Shaping an antibody against a DUF3037 protein

The surface this antibody covers on its target, a DUF3037 domain-containing protein from Bacteroidota, combines strands, helices and loops, with hydrophobic side chains lying among polar and charged ones. All structures and outcomes here are computed, without experimental confirmation.

Target: MPEKTLYEYAVVRLVPRVEREEFINVGVALYCRKNRFANVLFHIDETRAHLLCPDVDLEMIRKHLESFVKICVGDKDGGKLATLDLTERFRWLTANRSTVIQCSPVHPGLCNDPAVTLQLLFEKLVL

Starting antibody Fv: VH: QVQLQESGPGLVKPSETLSLTCTVSGFSVIGNIWHWVRQAPGKGLEWLGVIQGKANTYYNTPFTSRLTISVDTSKNQFSLKLSSVTAADTAVYYCARFRILHFSHWGQGTLVTVSS VL: EIVLTQSPDFQSVTPKEKVTITCRASQSVDSLLHWYQQKPDQSPKLLIKHASTLASGIPSRFSGSGSGTDFTLTINSLEAEDAATYYCQQLYTSRSTFGQGTKLEIK

Predicted complex (target, then binder):
Amino acid sequence: MPEKTLYEYAVVRLVPRVEREEFINVGVALYCRKNRFANVLFHIDETRAHLLCPDVDLEMIRKHLESFVKICVGDKDGGKLATLDLTERFRWLTANRSTVIQCSPVHPGLCNDPAVTLQLLFEKLVL
Amino acid sequence: QVQLQESGPGLVKPSETLSLTCTVSGFSVIGNIWHWVRQAPGKGLEWLGVIQGKANTYYNTPFTSRLTISVDTSKNQFSLKLSSVTAADTAVYYCARFRILHFSHWGQGTLVTVSS
Amino acid sequence: EIVLTQSPDFQSVTPKEKVTITCRASQSVDSLLHWYQQKPDQSPKLLIKHASTLASGIPSRFSGSGSGTDFTLTINSLEAEDAATYYCQQLYTSRSTFGQGTKLEIK
Repeated sequence: MPEKTLYEYAVVRLVPRVEREEFINVGVALYCRKNRFANVLFHIDETRAHLLCPDVDLEMIRKHLESFVKICVGDKDGGKLATLDLTERFRWLTANRSTVIQCSPVHPGLCNDPAVTLQLLFEKLVL
Repeated sequence: QVQLQESGPGLVKPSETLSLTCTVSGFSVIGNIWHWVRQAPGKGLEWLGVIQGKANTYYNTPFTSRLTISVDTSKNQFSLKLSSVTAADTAVYYCARFRILHFSHWGQGTLVTVSS
Repeated sequence: EIVLTQSPDFQSVTPKEKVTITCRASQSVDSLLHWYQQKPDQSPKLLIKHASTLASGIPSRFSGSGSGTDFTLTINSLEAEDAATYYCQQLYTSRSTFGQGTKLEIK
């Protein structure tokens, strides 16, 4: 019988005009304490993004998402936040914010493999 | 265009360490899931291991004591080291990217021969 | 460990015939089972992903079916260029495994 482990995920949202509260899903971030796993996948549908905000600067958004990835995985180029421990990085990234990149509420689940689960959620919720 | 290219010495002496690098172009090594696979001459494909994120690794059981997979984000590369090699480790070594629930990209493969 | 067992190990086949190769998993892998073709001195080439989805550029004579533990690769009208070794692969877990391979030769 396969052993399942607890994970947590959040959907990463692009909110081009924060005051309008309109968004599209652009990523999934997933954390599994037992496996010491934290990672995030991104994809921007540019047509949908431009429909929400014709003037959106997608290059700037991609740079913000790259920083999000670096913090999530603890990369040295992710600055001071990337030096936090795994749990702290995930909690910081998924905290409520009024910024152009926001996360959904955190959702728990059980999985056999957090990397595979991340890919499944990404396909279902973003692609 | 995403490309993966294996590189390293083609010949390694027994008992030494086999060291290979996979160079990733057209795409960041960060935030991806990277695998190594090998194939001994005349034999089937053998999965070696995976690295996820900075240092989250899983290795095929026979290689747990000998295999190290790592990522170098400054060079946009990931690497394989296999210690204490024997002739049984002679193989073509492939690097691969796991995305959308399959290996979306493979390197061309590099032959490593373990011989005196 | 999820073991994949292919059948047959080897088959000598005639052009234009239908060829069926099976892959049996030791536990369910849902639909996360992929098929590769490999010709001598070449890298593996993806044929079928997710049990039944044809990979880009692959001729429609190739098809895949199955889910759970029992999977089939079918070549509906074999061509000479299809002489190769075929592998199944599961990625239901990050600890991937491959079948032992099925070699097809042309009579």

Antibody residues are marked HC (heavy chain) or LC (light chain) and numbered sequentially along each chain; unmarked residues belong to the target. Each step is compared with the parent, the best design so far.

Problem 1. What does HC Ile30→Arg, in the CDR-H1 loop, do?

Solution. Predicted binding is greatly reduced, so the parent stays. HC Ile30 rests against Val69 and Lys70 on a target helix, whereas the variant cannot be placed reliably. A long, charged side chain probably suits this spot poorly, beside a valine and a positive lysine.

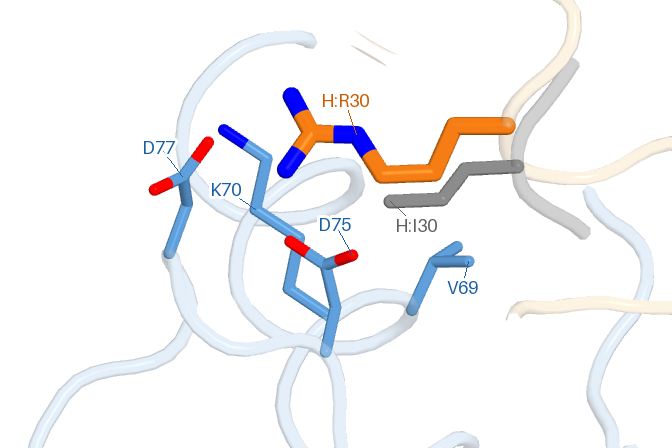
HC Ile30→Arg is overlaid on the parent's pose near Val69 and Lys70, with the old side chain gray, the new one orange and target residues blue. Dashes in these pictures mark polar contacts in a single prediction; the discussion ignores those that don't recur across predictions.

Problem 2. How does LC Arg95→Gly, in CDR-L3, fare?

Solution. The predicted effect is strongly negative, and the change is dropped. LC Arg95 has no stable contact with the target, so contacts do not explain why the variant's placement becomes uncertain. Glycine may make the loop too flexible.

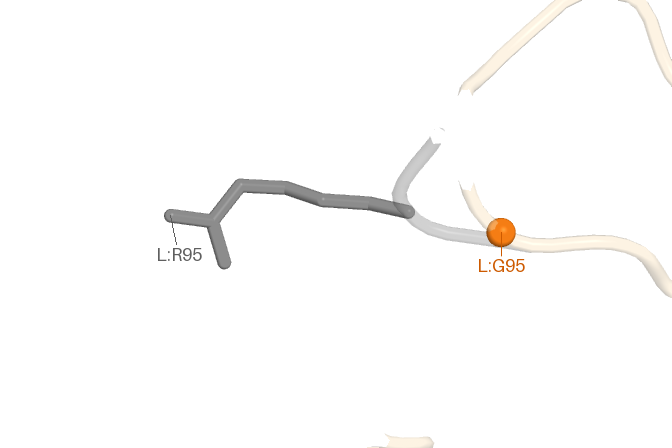
LC Arg95→Gly is shown with no target residue close enough to draw.

Problem 3. What follows from HC Phe98→Tyr + LC Tyr92→Trp + LC Ser94→His, across CDR-H3 and CDR-L3?

Solution. Predicted binding is sharply reduced, and the parent stands. In the parent, HC Phe98 lies against Gln119, while LC Tyr92 and LC Ser94 hydrogen-bond to Asn112 and Asp113, respectively. The variant has no dependable pose. Its larger side chains may crowd these contacts, but none can be singled out.

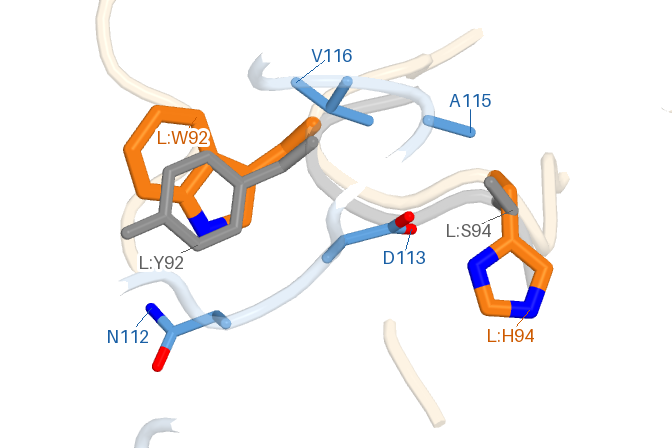
LC Tyr92→Trp + LC Ser94→His appear beside Asn112 and Asp113.

Problem 4. What about HC Gly31→His + HC Ile100→Val + HC Leu101→Thr, in CDR-H1 and CDR-H3?

Solution. The set has a large negative predicted effect and is discarded. HC Gly31 grazes the strand around Val40, HC Ile100 touches Leu127 and bonds through its backbone to Gln119, and HC Leu101 meets Gln119 and Leu120. The variant finds no convincing position, perhaps through crowding at the strand or lost hydrophobic contact at the helix.

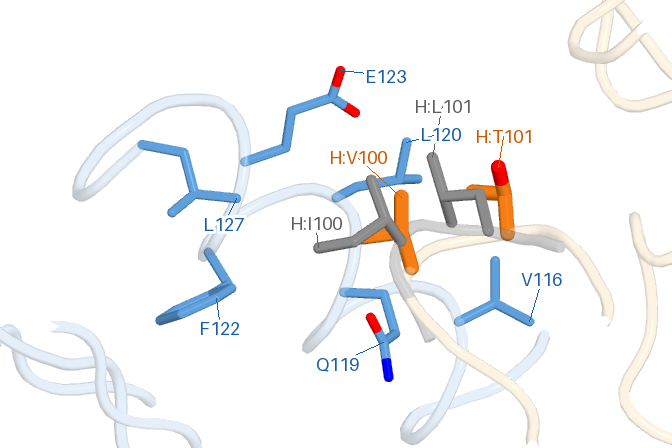
HC Ile100→Val + HC Leu101→Thr are overlaid on the parent's pose near Gln119, Leu120 and Leu127.

Problem 5. What does HC Gly53→Ser, in CDR-H2, do?

Solution. Predicted binding is improved, and this variant becomes the parent. Faint contacts with Asn39 and Val73 give way to a faint one with Ala38, which hardly explains the gain. Serine may steady the loop by restricting its backbone.

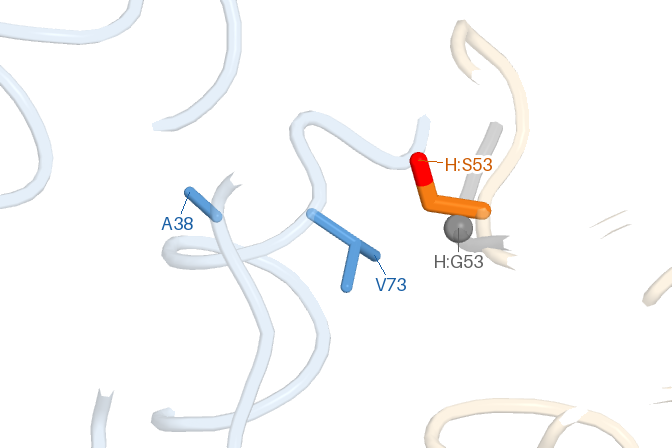
HC Gly53→Ser is shown with Ala38 and Val73.

Problem 6. How does HC Lys54→Ile + LC Thr93→Ser + LC Ser94→Thr, in CDR-H2 and CDR-L3, fare?

Solution. Predicted binding is essentially unchanged, so the parent is retained. HC Lys54 only skims the loop around Asp75, while isoleucine, in a shifted pose, nestles against Val69, Lys70, Val73 and Asp75. However, LC Thr94 lacks serine's hydrogen bonds to Asp113, and LC position 93 loses its slight contacts. Gains and losses may cancel.

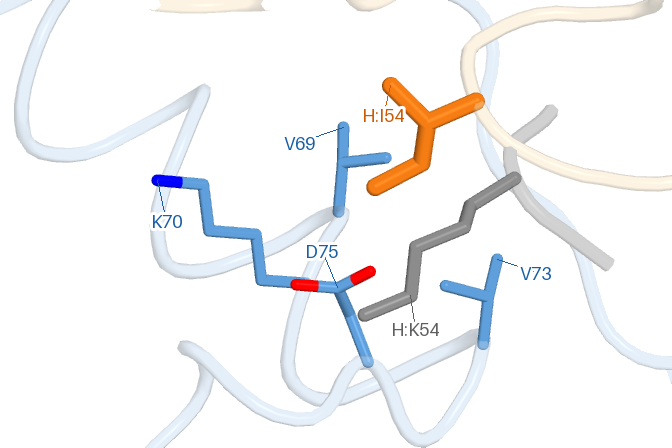
HC Lys54→Ile appears near Val69, Lys70, Val73 and Asp75, with the parent overlaid on the new pose.

Problem 7. What happens with HC Gln52→Ser + HC Ser53→Gly + HC Lys54→Phe, all in CDR-H2?

Solution. Predicted binding is greatly reduced, and none is kept. HC Gln52 lies against Phe37 and Ala115 and bonds through its backbone to Asn39, while the other two positions touch the target lightly. The variant has no reliable placement. Shortening the glutamine, undoing step 5 or adding a bulky ring could each contribute.

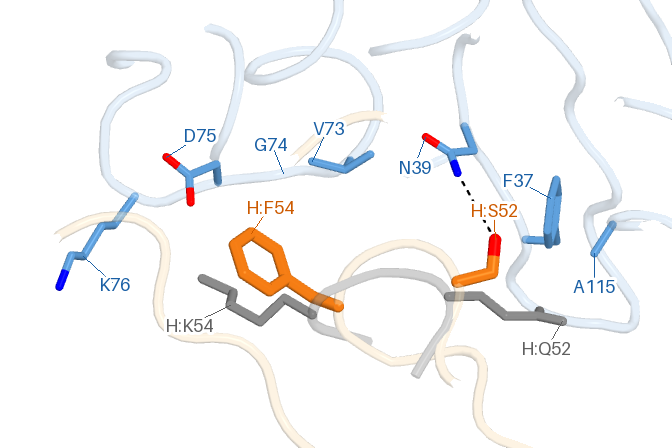
HC Gln52→Ser + HC Lys54→Phe are shown with Phe37, Asn39, Asp75 and Ala115.

Problem 8. What comes of HC Ile33→Phe, in CDR-H1?

Solution. The predicted effect is strongly positive, and the change is carried forward. Isoleucine only brushes Asn39, Ala115 and Gln119, whereas phenylalanine presses against all three and Phe37. The ring seems to fill the space between strand and helix, taking over the contacts of HC Gln52 with Phe37 and Ala115.

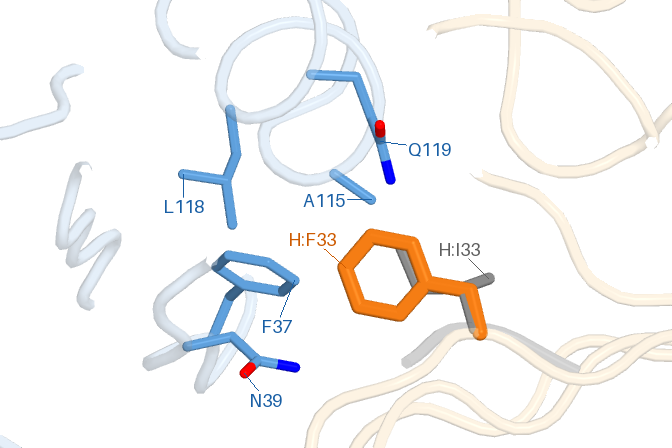
HC Ile33→Phe appears among Phe37, Asn39, Ala115 and Gln119.

Problem 9. What does LC Ser94→Asp, in CDR-L3, do?

Solution. Predicted binding is heavily reduced, so serine stays. It hydrogen-bonds to Asp113 through both backbone and side chain, while the variant's pose is uncertain. Aspartate probably sets one negative charge against another.

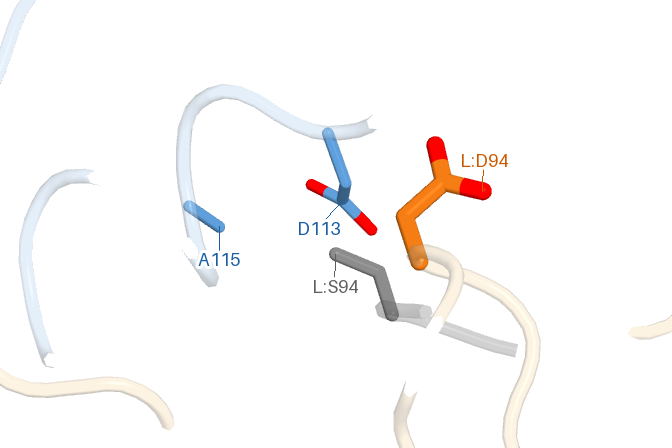
LC Ser94→Asp is shown with Asp113 and Ala115.

Problem 10. How does HC Asn56→Arg + HC Arg99→Asp + HC Leu101→Ile, in CDR-H2 and CDR-H3, fare?

Solution. Predicted binding is improved, and all three enter the parent. HC Arg56 keeps asparagine's hydrogen bond to the Asn35 backbone and adds one to the Arg36 backbone, giving up Phe37. HC Ile101 still meets Leu120 but trades Gln119 for Glu123 and Lys124. HC position 99 leaves Phe42 and Phe122 to sit against Glu123, despite now sharing its charge. The pose shifts, bringing HC Phe27 onto His43 and Leu127, and HC Ser28 onto Phe42. This step alone cannot divide the credit.

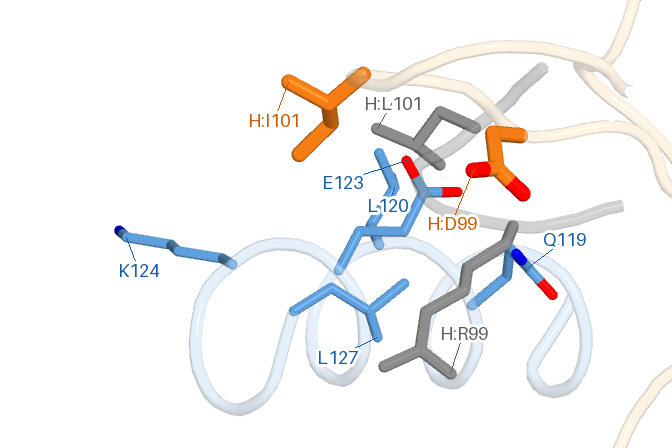
HC Arg99→Asp + HC Leu101→Ile appear near Leu120, Glu123 and Lys124, with the parent overlaid on the new pose.

Problem 11. What follows from HC Arg56→Gly + HC Phe98→Tyr + HC Asp99→Trp, in the same loops?

Solution. The predicted effect is negative, and the parent remains. HC Tyr98 makes fuller contact with Gln119, and HC Trp99 reaches Phe122, removing the like-charge pairing. But HC Gly56 loses the bonds to Asn35 and Arg36, and a shifted pose breaks the new contacts of HC Phe27 and HC Ser28. These losses apparently weigh more.

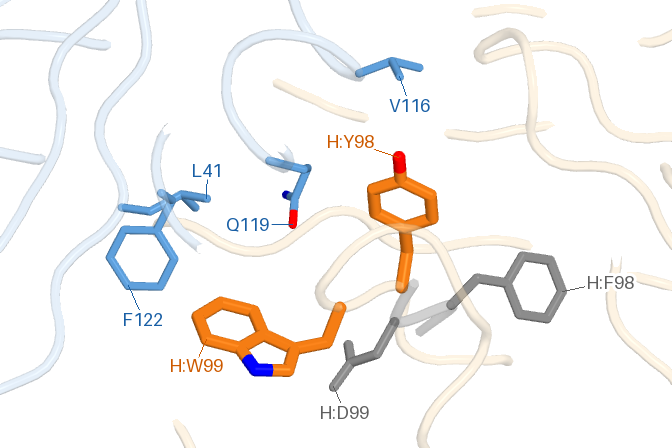
HC Phe98→Tyr + HC Asp99→Trp appear near Gln119 and Phe122, with the parent overlaid on the new pose.

Problem 12. What about HC Ile30→Val + HC Lys54→Pro + HC Ile101→Leu, one in each heavy-chain CDR?

Solution. Predicted binding is greatly reduced, and the set is dropped. HC Val30 keeps Lys70 but loses Glu66 and Val69. HC Pro54 forfeits the salt bridges that lysine now makes with Asp75 and Asp77. HC Leu101 returns from Glu123 and Lys124 to Gln119 as the pose moves. Any of these could matter.

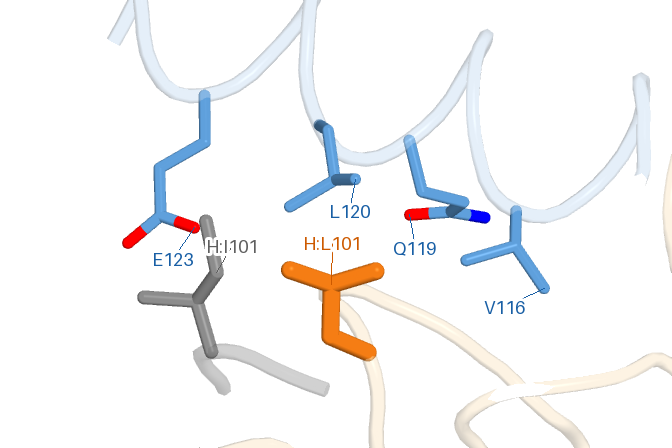
HC Ile101→Leu is shown near Gln119, Leu120 and Glu123, with the parent overlaid on the new pose.

Problem 13. What does HC Ala55→Ser, in CDR-H2, do?

Solution. The predicted effect is large and negative, so alanine stays. Its methyl group sits against Val73, which serine scarcely reaches. A polar hydroxyl is probably costly at this hydrophobic spot.

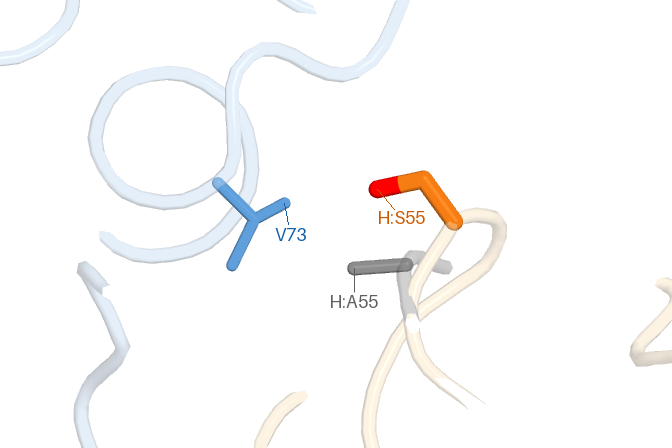
HC Ala55→Ser appears beside Val73, with the parent overlaid on the new pose.

Problem 14. How does HC Ile101→Leu, in CDR-H3, fare alone?

Solution. Predicted binding is sharply reduced, and isoleucine is kept. Leucine touches Gln119 and Leu120 but loses Lys124 and Glu123, including a backbone hydrogen bond to the latter. HC Phe27 and HC Ser28 also lose their contacts, suggesting that isoleucine's branching near the backbone supports the whole pose. This change could suffice to explain step 12.

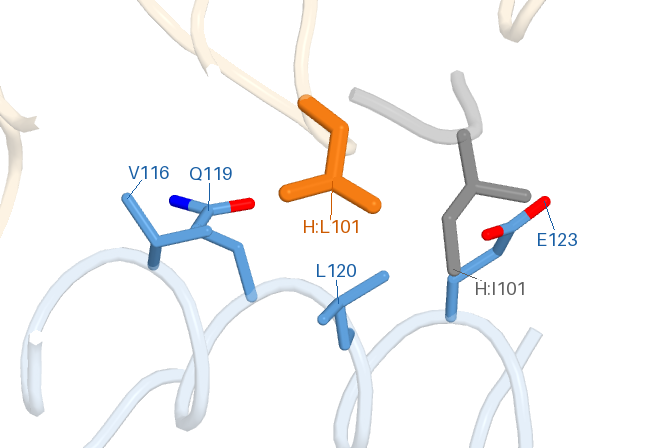
HC Ile101→Leu appears with Gln119, Leu120 and Glu123, the parent overlaid on the new pose.

The best design carries HC Ile33→Phe + HC Gly53→Ser + HC Asn56→Arg + HC Arg99→Asp + HC Leu101→Ile. Its predicted binding is greatly improved over the start, and its interface is modelled with confidence.

Final design: VH: QVQLQESGPGLVKPSETLSLTCTVSGFSVIGNFWHWVRQAPGKGLEWLGVIQSKARTYYNTPFTSRLTISVDTSKNQFSLKLSSVTAADTAVYYCARFDIIHFSHWGQGTLVTVSS VL: EIVLTQSPDFQSVTPKEKVTITCRASQSVDSLLHWYQQKPDQSPKLLIKHASTLASGIPSRFSGSGSGTDFTLTINSLEAEDAATYYCQQLYTSRSTFGQGTKLEIK

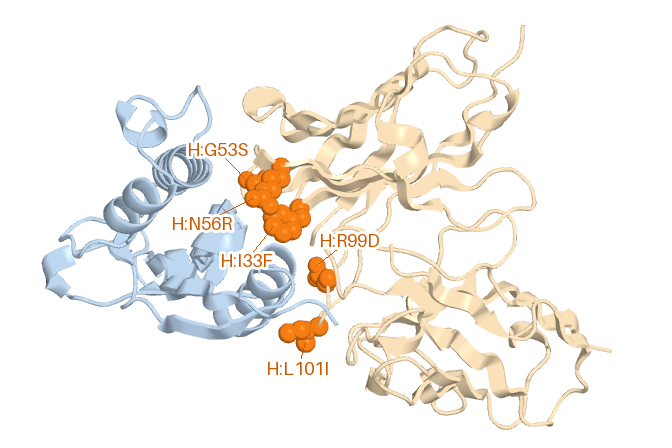
The final complex shows the target in pale blue, the antibody in pale orange and side chains that differ from the start as orange spheres.

The predictions favor well-fitted hydrophobic side chains: an aromatic ring at HC 33 against Leu41 and Ala115, alanine at HC 55 against Val73, and isoleucine at HC 30 beside Val69 and at HC 101 along Leu120, Glu123 and Lys124. They also favor serine over glycine at HC 53, and a neutral hydrogen-bond donor at LC 94 facing Asp113. HC Lys54 and HC Arg56 supply salt bridges and hydrogen bonds, though neither is tested alone. They disfavor arginine at HC 30, a hydroxyl at HC 55, leucine at HC 101, negative charge at LC 94 and glycine at LC 95.